Q: The target is a heavy-metal-associated domain-containing protein from Pseudomonadota: MRRRQMQLRLKIDGMHCGGCSRSVQNVLSKVANVDSANVDLATGQAIVTAADTVDAAALIAAVEDAGYDASVLPSQ

The starting antibody Fv, numbered sequentially along each chain, is: VH: EVQLQQSGPELVKPGASVKVSCKASGYDFTSGGMYWVKQNHGESLEWIAYIVPREDLSFYNQKFQGKATVTLDKSSSTAFMHLNSLTSEDSAVYYCARKEHYSTFWGQGTLVTVSA VL: QAVVTQESALTTSPGETVTLTCRSSTGAVTTSDLVNWVQEKPDHLFSGLIGVTSKRGPGVPARFSGSLTGDKAVLTITGAQTEDEAIYFCALYYRGHRVFGGGTKLTVL

Predicted starting complex, target first:
Amino acid sequence: MRRRQMQLRLKIDGMHCGGCSRSVQNVLSKVANVDSANVDLATGQAIVTAADTVDAAALIAAVEDAGYDASVLPSQ
Amino acid sequence: EVQLQQSGPELVKPGASVKVSCKASGYDFTSGGMYWVKQNHGESLEWIAYIVPREDLSFYNQKFQGKATVTLDKSSSTAFMHLNSLTSEDSAVYYCARKEHYSTFWGQGTLVTVSA
Amino acid sequence: QAVVTQESALTTSPGETVTLTCRSSTGAVTTSDLVNWVQEKPDHLFSGLIGVTSKRGPGVPARFSGSLTGDKAVLTITGAQTEDEAIYFCALYYRGHRVFGGGTKLTVL
Repeated sequence: MRRRQMQLRLKIDGMHCGGCSRSVQNVLSKVANVDSANVDLATGQAIVTAADTVDAAALIAAVEDAGYDASVLPSQ
Repeated sequence: EVQLQQSGPELVKPGASVKVSCKASGYDFTSGGMYWVKQNHGESLEWIAYIVPREDLSFYNQKFQGKATVTLDKSSSTAFMHLNSLTSEDSAVYYCARKEHYSTFWGQGTLVTVSA
Repeated sequence: QAVVTQESALTTSPGETVTLTCRSSTGAVTTSDLVNWVQEKPDHLFSGLIGVTSKRGPGVPARFSGSLTGDKAVLTITGAQTEDEAIYFCALYYRGHRVFGGGTKLTVL
């Protein structure tokens, strides 16, 4: 399977505990074309490793449905 | 008070297009995403699309790629869904719904009837 | 592809406790499935009840509760009332999609 990967960074507001960050990490990892998600509670950020076909709106939708706010951060 | 007011029923012929509107009031239109949902004649529900007004991003159910296009007008706090190339299988009630806290608010539905 | 299965119909009486279930063909339902419960009353009047498995929406009566039991999600109505007669849909995420169950018609006699 020929698959290009990319990373997206998300700003996530409203997480205040380790259970919160794990919940967001789990829900992001279930989005189509996502390979892994790593959520850092201290920074309120997630790094999503995914196929380059991943839909940023789907990532935002997942975080919002989990009860938090999300936005896409620019690449570094 | 949060309200989602949808446009009225549509009776159209096969091959035509329809545009359903969903006017939001009582909240900041850009503070959360919005769903579009189809209720089929057997009362089953299918999500169509999600739109993120703050980011101007949309995400479609693959089944509706090419059939549905969602857009928004921030100045009027209104979302739109355009359905093209209508067939009898598109006859349904269509809803907009907004994520709010841990639940959803729904519009009243728009009946679309495709009849020869 | 996920199939979400609910009872097609249930009957209860005012004051009784009734449970509605929601199962996934892909495995046990977990908190990461973000289970939502939605109520449909005549005519096509939809109201969100529960999100994130167990959190009640604004103004939702306390008699409605959501939980996970075994491998399924459950909506419990403790002390059912005649106005609770409705169709109840669950929805969960599968690969970033919302997948709805077929709905349970609850009759309160």

How does it sit?

A: It lies across two target helices. Heavy-chain CDR-H2 covers the target's Ala57 to Ala61, and heavy-chain Tyr50 hydrogen-bonds to target Glu64. Light-chain Asp33 and Arg98 form salt bridges with target Lys30 and Asp65. All structures and outcomes here are computed, with nothing measured in a lab.

Q: Does heavy-chain Glu100→Tyr / light-chain Leu34→Asn damage the interface?

A: No, predicted binding holds, and the starting design stays. Neither residue at heavy-chain 100 makes steady contact. Light-chain Asn34 loses leucine's contact with target Val27 but still meets Asp65 and Ala66.

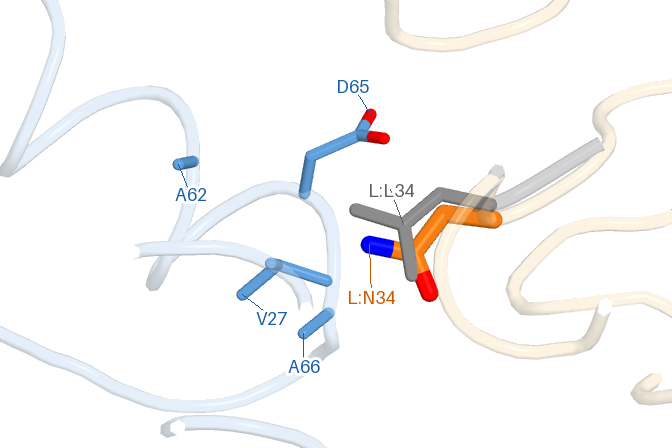
Light-chain Leu34→Asn near target Val27, Asp65 and Ala66, with the old side chain gray, the new orange and the target blue. Only one of the repeated predictions is pictured each time, with dashes for its possible hydrogen bonds; the text goes by what most predictions agree on, which may be fewer bonds.

Q: Would one expect heavy-chain Glu55→Asp / light-chain Asp33→Ser to bind less well?

A: Yes, weaker binding is expected, with no reliable placement. Heavy-chain Glu55 only grazes the target, whereas light-chain Asp33 pairs with target Lys30. Removing that charge is the likelier cause.

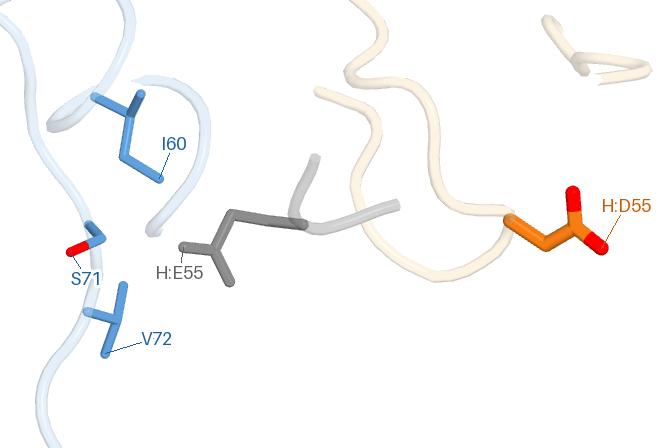
Heavy-chain Glu55→Asp, overlaid on the earlier pose, near target Ile60, Ser71 and Val72.

Q: With heavy-chain Tyr35→Asp / light-chain Leu34→Met, is the complex more or less stable?

A: About equally stable in the model, so neither edit is kept. Methionine preserves leucine's contacts. Heavy-chain Tyr35's hydrogen bond to target Asp65 goes, but heavy-chain Lys99 gains a salt bridge there, perhaps compensating.

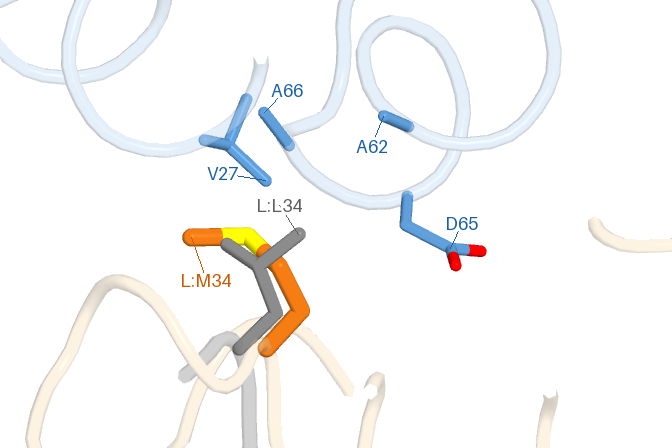
Light-chain Leu34→Met near target Val27, Asp65 and Ala66.

Q: Does the heavy-chain Tyr35→Glu / Leu57→Pro mutant lose affinity?

A: Yes, predicted affinity falls sharply, and the pose is uncertain. Glutamate may reach closer to the target's acidic Asp65 than aspartate does. Alternatively, proline may distort CDR-H2 where leucine brushes target Ala56, Ala57 and Ile60.

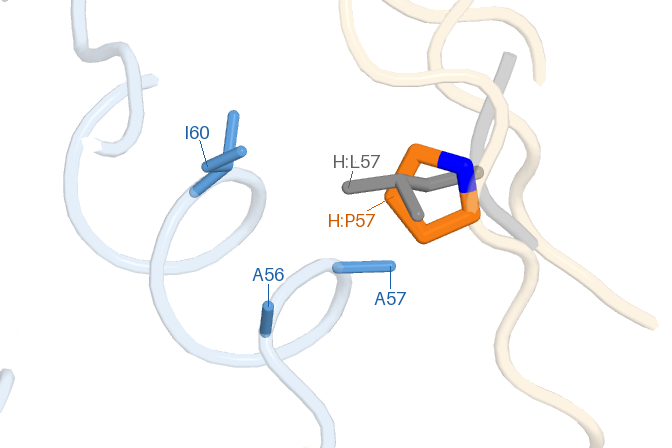
Heavy-chain Leu57→Pro near target Ala56, Ala57 and Ile60.

Q: Is light-chain Leu34→Pro / Tyr93→Trp a gain or a loss?

A: A predicted gain, making this the best design so far. Proline keeps leucine's contacts with target Val27, Asp65 and Ala66, and may stiffen CDR-L1, whose Ser32 now hydrogen-bonds to target Asn26. Tyrosine rests on target Ala62, while the broader tryptophan lies against Asp65. Either edit could be responsible.

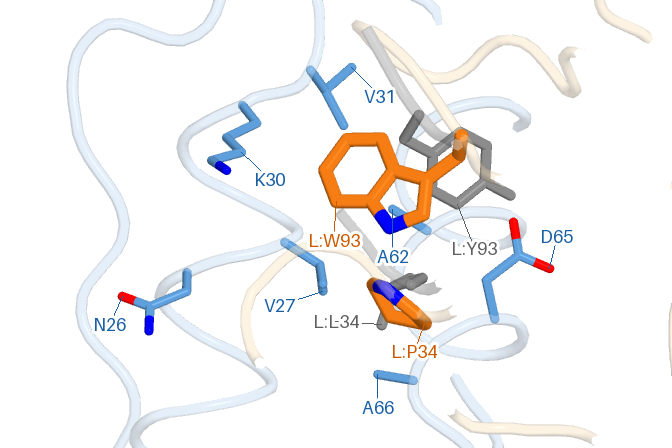
Light-chain Leu34→Pro / Tyr93→Trp near target Val27, Ala62, Asp65 and Ala66.

Q: If we add heavy-chain Leu57→Val / light-chain Val52→Gln, do we lose affinity?

A: Yes, modelled affinity falls. The longer, polar glutamine meets target Tyr68 instead of Ala66. Heavy-chain residue 57 shifts from target Ala56 to Ala57, and heavy-chain Glu55 loses its hydrogen bond to target Val72's backbone, suggesting a poorer CDR-H2 fit.

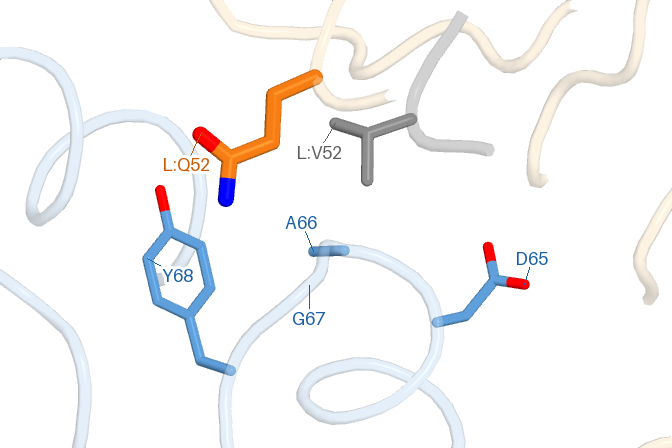
Light-chain Val52→Gln near target Ala66 and Tyr68.

Q: Does heavy-chain Arg54→Thr / Ser58→Ile / light-chain Val52→Ile harm the interface?

A: Yes, predicted binding suffers badly, leaving no dependable pose. Both original heavy-chain residues have only marginal contact. Light-chain Val52 sits against target Ala66, where extra bulk may not fit, but the cause is unresolved.

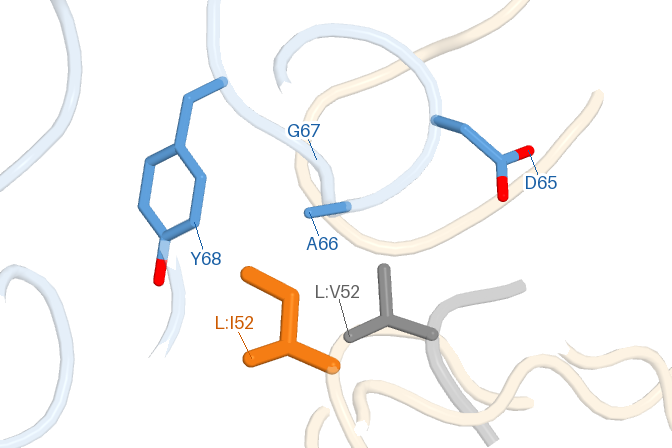
Light-chain Val52→Ile near target Ala66 and Gly67.

Q: Should heavy-chain Tyr50→Ile / Phe59→Leu bind less well than the best design so far?

A: Yes, much weaker binding is anticipated. Leucine retains phenylalanine's contacts with target Asp55, Ala57 and Ala58. Isoleucine still touches target Ala61 but cannot hydrogen-bond to Glu64, which probably matters more.

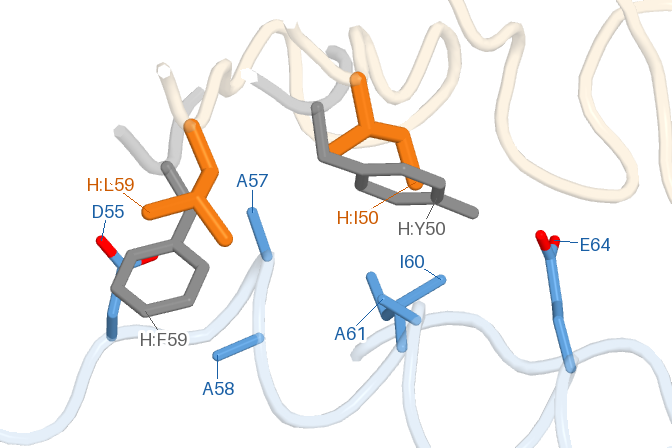
Heavy-chain Tyr50→Ile / Phe59→Leu near target Ala57, Ala58, Ala61 and Glu64.

Q: What does heavy-chain Arg54→Phe / Lys99→Arg do to the complex's stability?

A: It is predicted to be far less stable, without a trustworthy placement. Lysine lies against target Glu64 and Asp65, where arginine's bulkier tip may fit poorly. However, both mutants replacing heavy-chain Arg54 fare badly, so it could matter despite only skimming target Ser71.

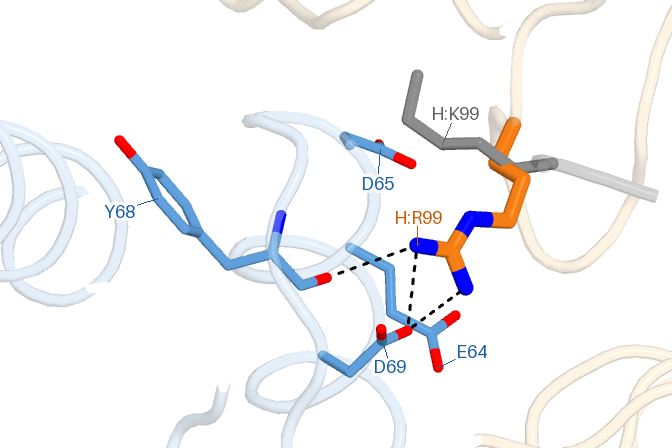
Heavy-chain Lys99→Arg near target Glu64 and Asp65.

Q: Does heavy-chain Leu57→Ser / His101→Lys / light-chain Val52→Ala cost affinity?

A: No, predicted affinity rises, and all three edits carry forward. Where leucine leans on target Ala56, the small, polar serine hydrogen-bonds to Ala57's backbone. Light-chain Ala52 still meets target Ala66, and heavy-chain 101 makes no steady contact either way. The new bond plausibly helps, although heavy-chain Gly33 loses one to target Glu64.

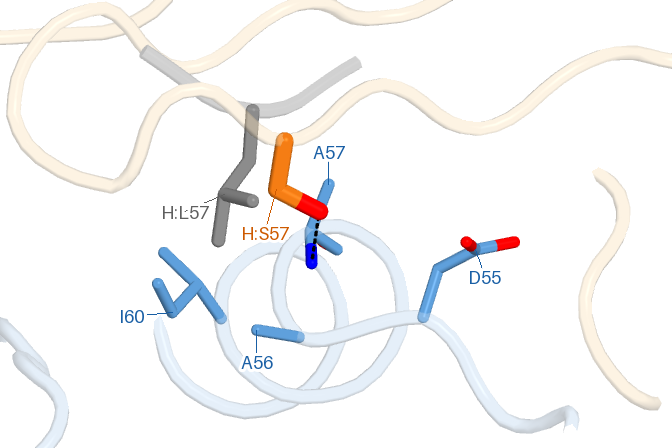
Heavy-chain Leu57→Ser near target Ala56 and Ala57.

Q: Is heavy-chain Gly32→Ala / Phe59→Val a gain or a loss?

A: A gain in the model, giving a new best design so far. Valine covers target Ala57 and Ala58 as phenylalanine does, and heavy-chain Val52 regains contact with target Ile60. A smaller side chain may let the loop settle closer, or alanine, with no steady contact itself, may stabilize CDR-H1.

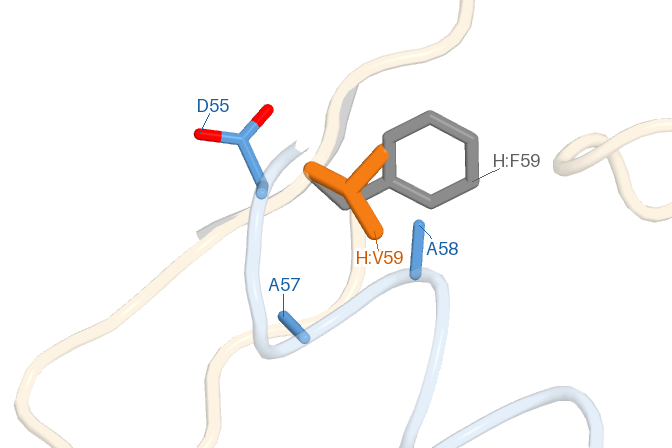
Heavy-chain Phe59→Val near target Ala57 and Ala58.

Q: If we make heavy-chain Tyr50→Phe / Lys101→Gln / light-chain Arg98→His, do we lose affinity?

A: Yes, computed affinity drops steeply. Phenylalanine still covers target Ala61 but lacks the hydroxyl for Glu64. Histidine reduces the salt bridge with target Asp65 to a hydrogen bond, and heavy-chain 101 loses only a faint contact. The first two losses probably outweigh heavy-chain Lys99's new pairing with Asp65.

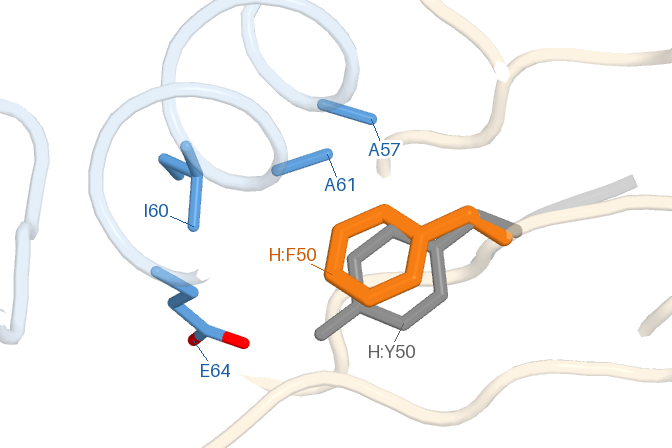
Heavy-chain Tyr50→Phe near target Ala61 and Glu64.

Q: Does heavy-chain Tyr35→Met / Tyr102→Thr / light-chain Pro34→Arg damage the interface?

A: Yes, predicted binding suffers greatly, and no pose is convincing. Arginine may crowd proline's site against target Val27, Asp65 and Ala66. Heavy-chain Tyr102's ring, which covers target Gly67, also goes, while heavy-chain Tyr35 has little contact to lose.

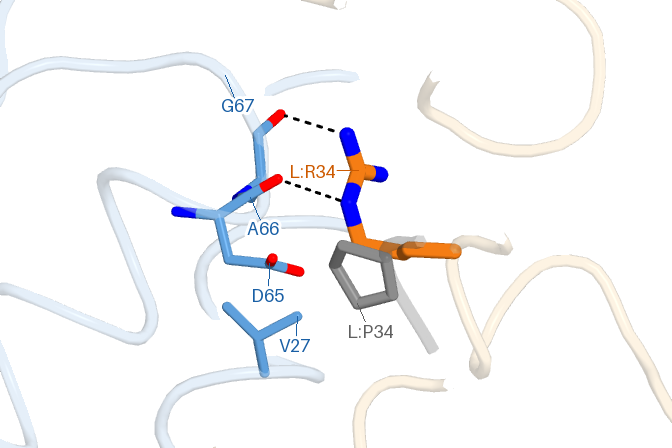
Light-chain Pro34→Arg near target Val27, Asp65 and Ala66.

Q: Would one anticipate weaker binding from heavy-chain Val52→Tyr / light-chain Ser32→Asp?

A: Yes, far weaker binding is expected. Aspartate keeps serine's hydrogen bond to target Asn26. Tyrosine reaches target Ala70's backbone but abandons Ala57, and heavy-chain Glu55 loses its hold on target Ile60 and Val72. The ring seems too large for valine's site.

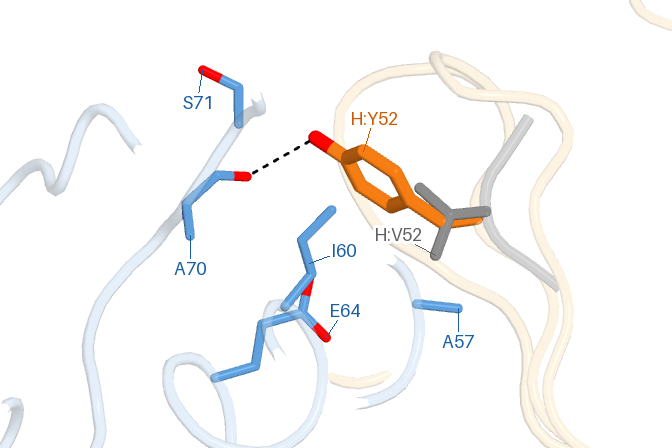
Heavy-chain Val52→Tyr near target Ala57, Ile60 and Ala70.

Q: Would heavy-chain Ser58→Phe / light-chain Ser32→Asp / Asp33→Gln make the complex more or less stable?

A: Less stable, by prediction. Heavy-chain 58 remains peripheral. Light-chain Gln33 gives up the salt bridge to target Lys30, and Asp32 forms one instead. The charge may be better placed at 33, though both mutants carrying Asp32 do worse, so it could itself be costly.

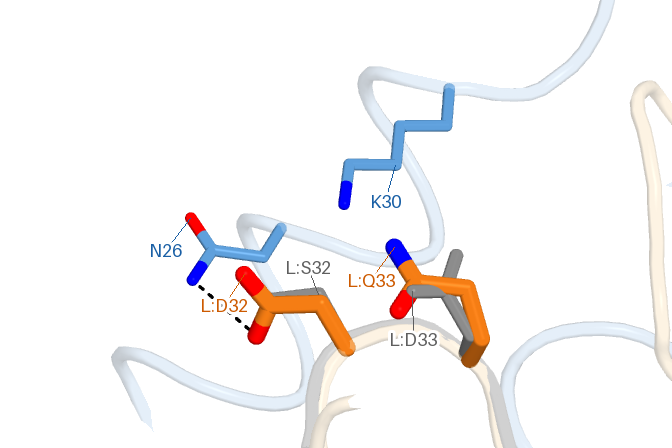
Light-chain Ser32→Asp / Asp33→Gln near target Asn26 and Lys30.

Q: Does the heavy-chain Ser58→Thr / Val59→Thr / light-chain Arg95→Glu mutant lose affinity?

A: No, predicted affinity is preserved, and the edits are not kept. Heavy-chain 58 stays at the margin. Heavy-chain Thr59, shaped like valine, still covers target Ala57 and Ala58 and adds Asp55. Glutamate loosens arginine's contact with target Ala32, apparently at little cost.

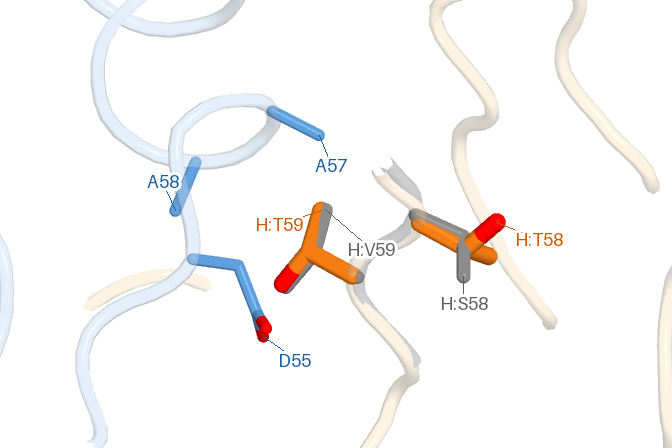
Heavy-chain Ser58→Thr / Val59→Thr near target Asp55, Ala57 and Ala58.

Q: Which design is best overall?

A: The one carrying heavy-chain Gly32→Ala / Leu57→Ser / Phe59→Val / His101→Lys and light-chain Leu34→Pro / Val52→Ala / Tyr93→Trp. It is predicted to bind far better than the start, with a confidently modelled interface: VH: EVQLQQSGPELVKPGASVKVSCKASGYDFTSAGMYWVKQNHGESLEWIAYIVPREDSSVYNQKFQGKATVTLDKSSSTAFMHLNSLTSEDSAVYYCARKEKYSTFWGQGTLVTVSA VL: QAVVTQESALTTSPGETVTLTCRSSTGAVTTSDPVNWVQEKPDHLFSGLIGATSKRGPGVPARFSGSLTGDKAVLTITGAQTEDEAIYFCALWYRGHRVFGGGTKLTVL

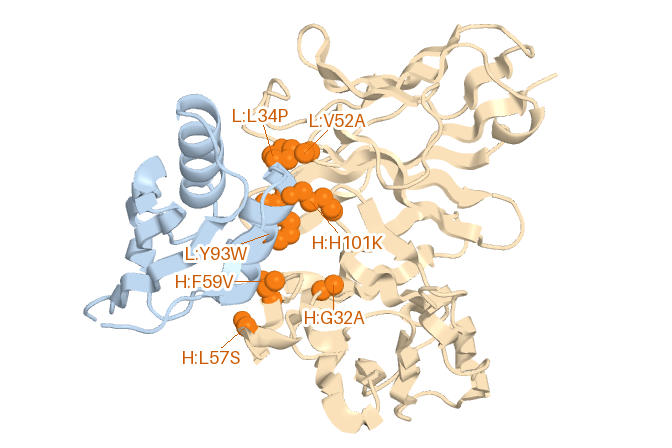
The final complex, with the target pale blue, the binder pale orange and side chains changed from the start as orange spheres.

Q: What does this target want from a binder?

A: The predictions favor polar partners for its charged helix residues: heavy-chain Tyr50 for target Glu64, light-chain Arg98 for target Asp65, and light-chain Asp33 for target Lys30. Over its alanine-rich surface they favor compact side chains, namely heavy-chain Val52, Ser57 for backbone hydrogen bonds, and valine or threonine at 59, with light-chain Pro34 and Ala52. Light-chain Trp93 supplies one broad ring across target Ala61, Ala62 and Asp65.

They disfavor removing those polar partners, adding bulk at position 52 of either chain, and replacing heavy-chain Arg54 or Lys99. Because every mutant combines edits, each single-position preference remains an inference.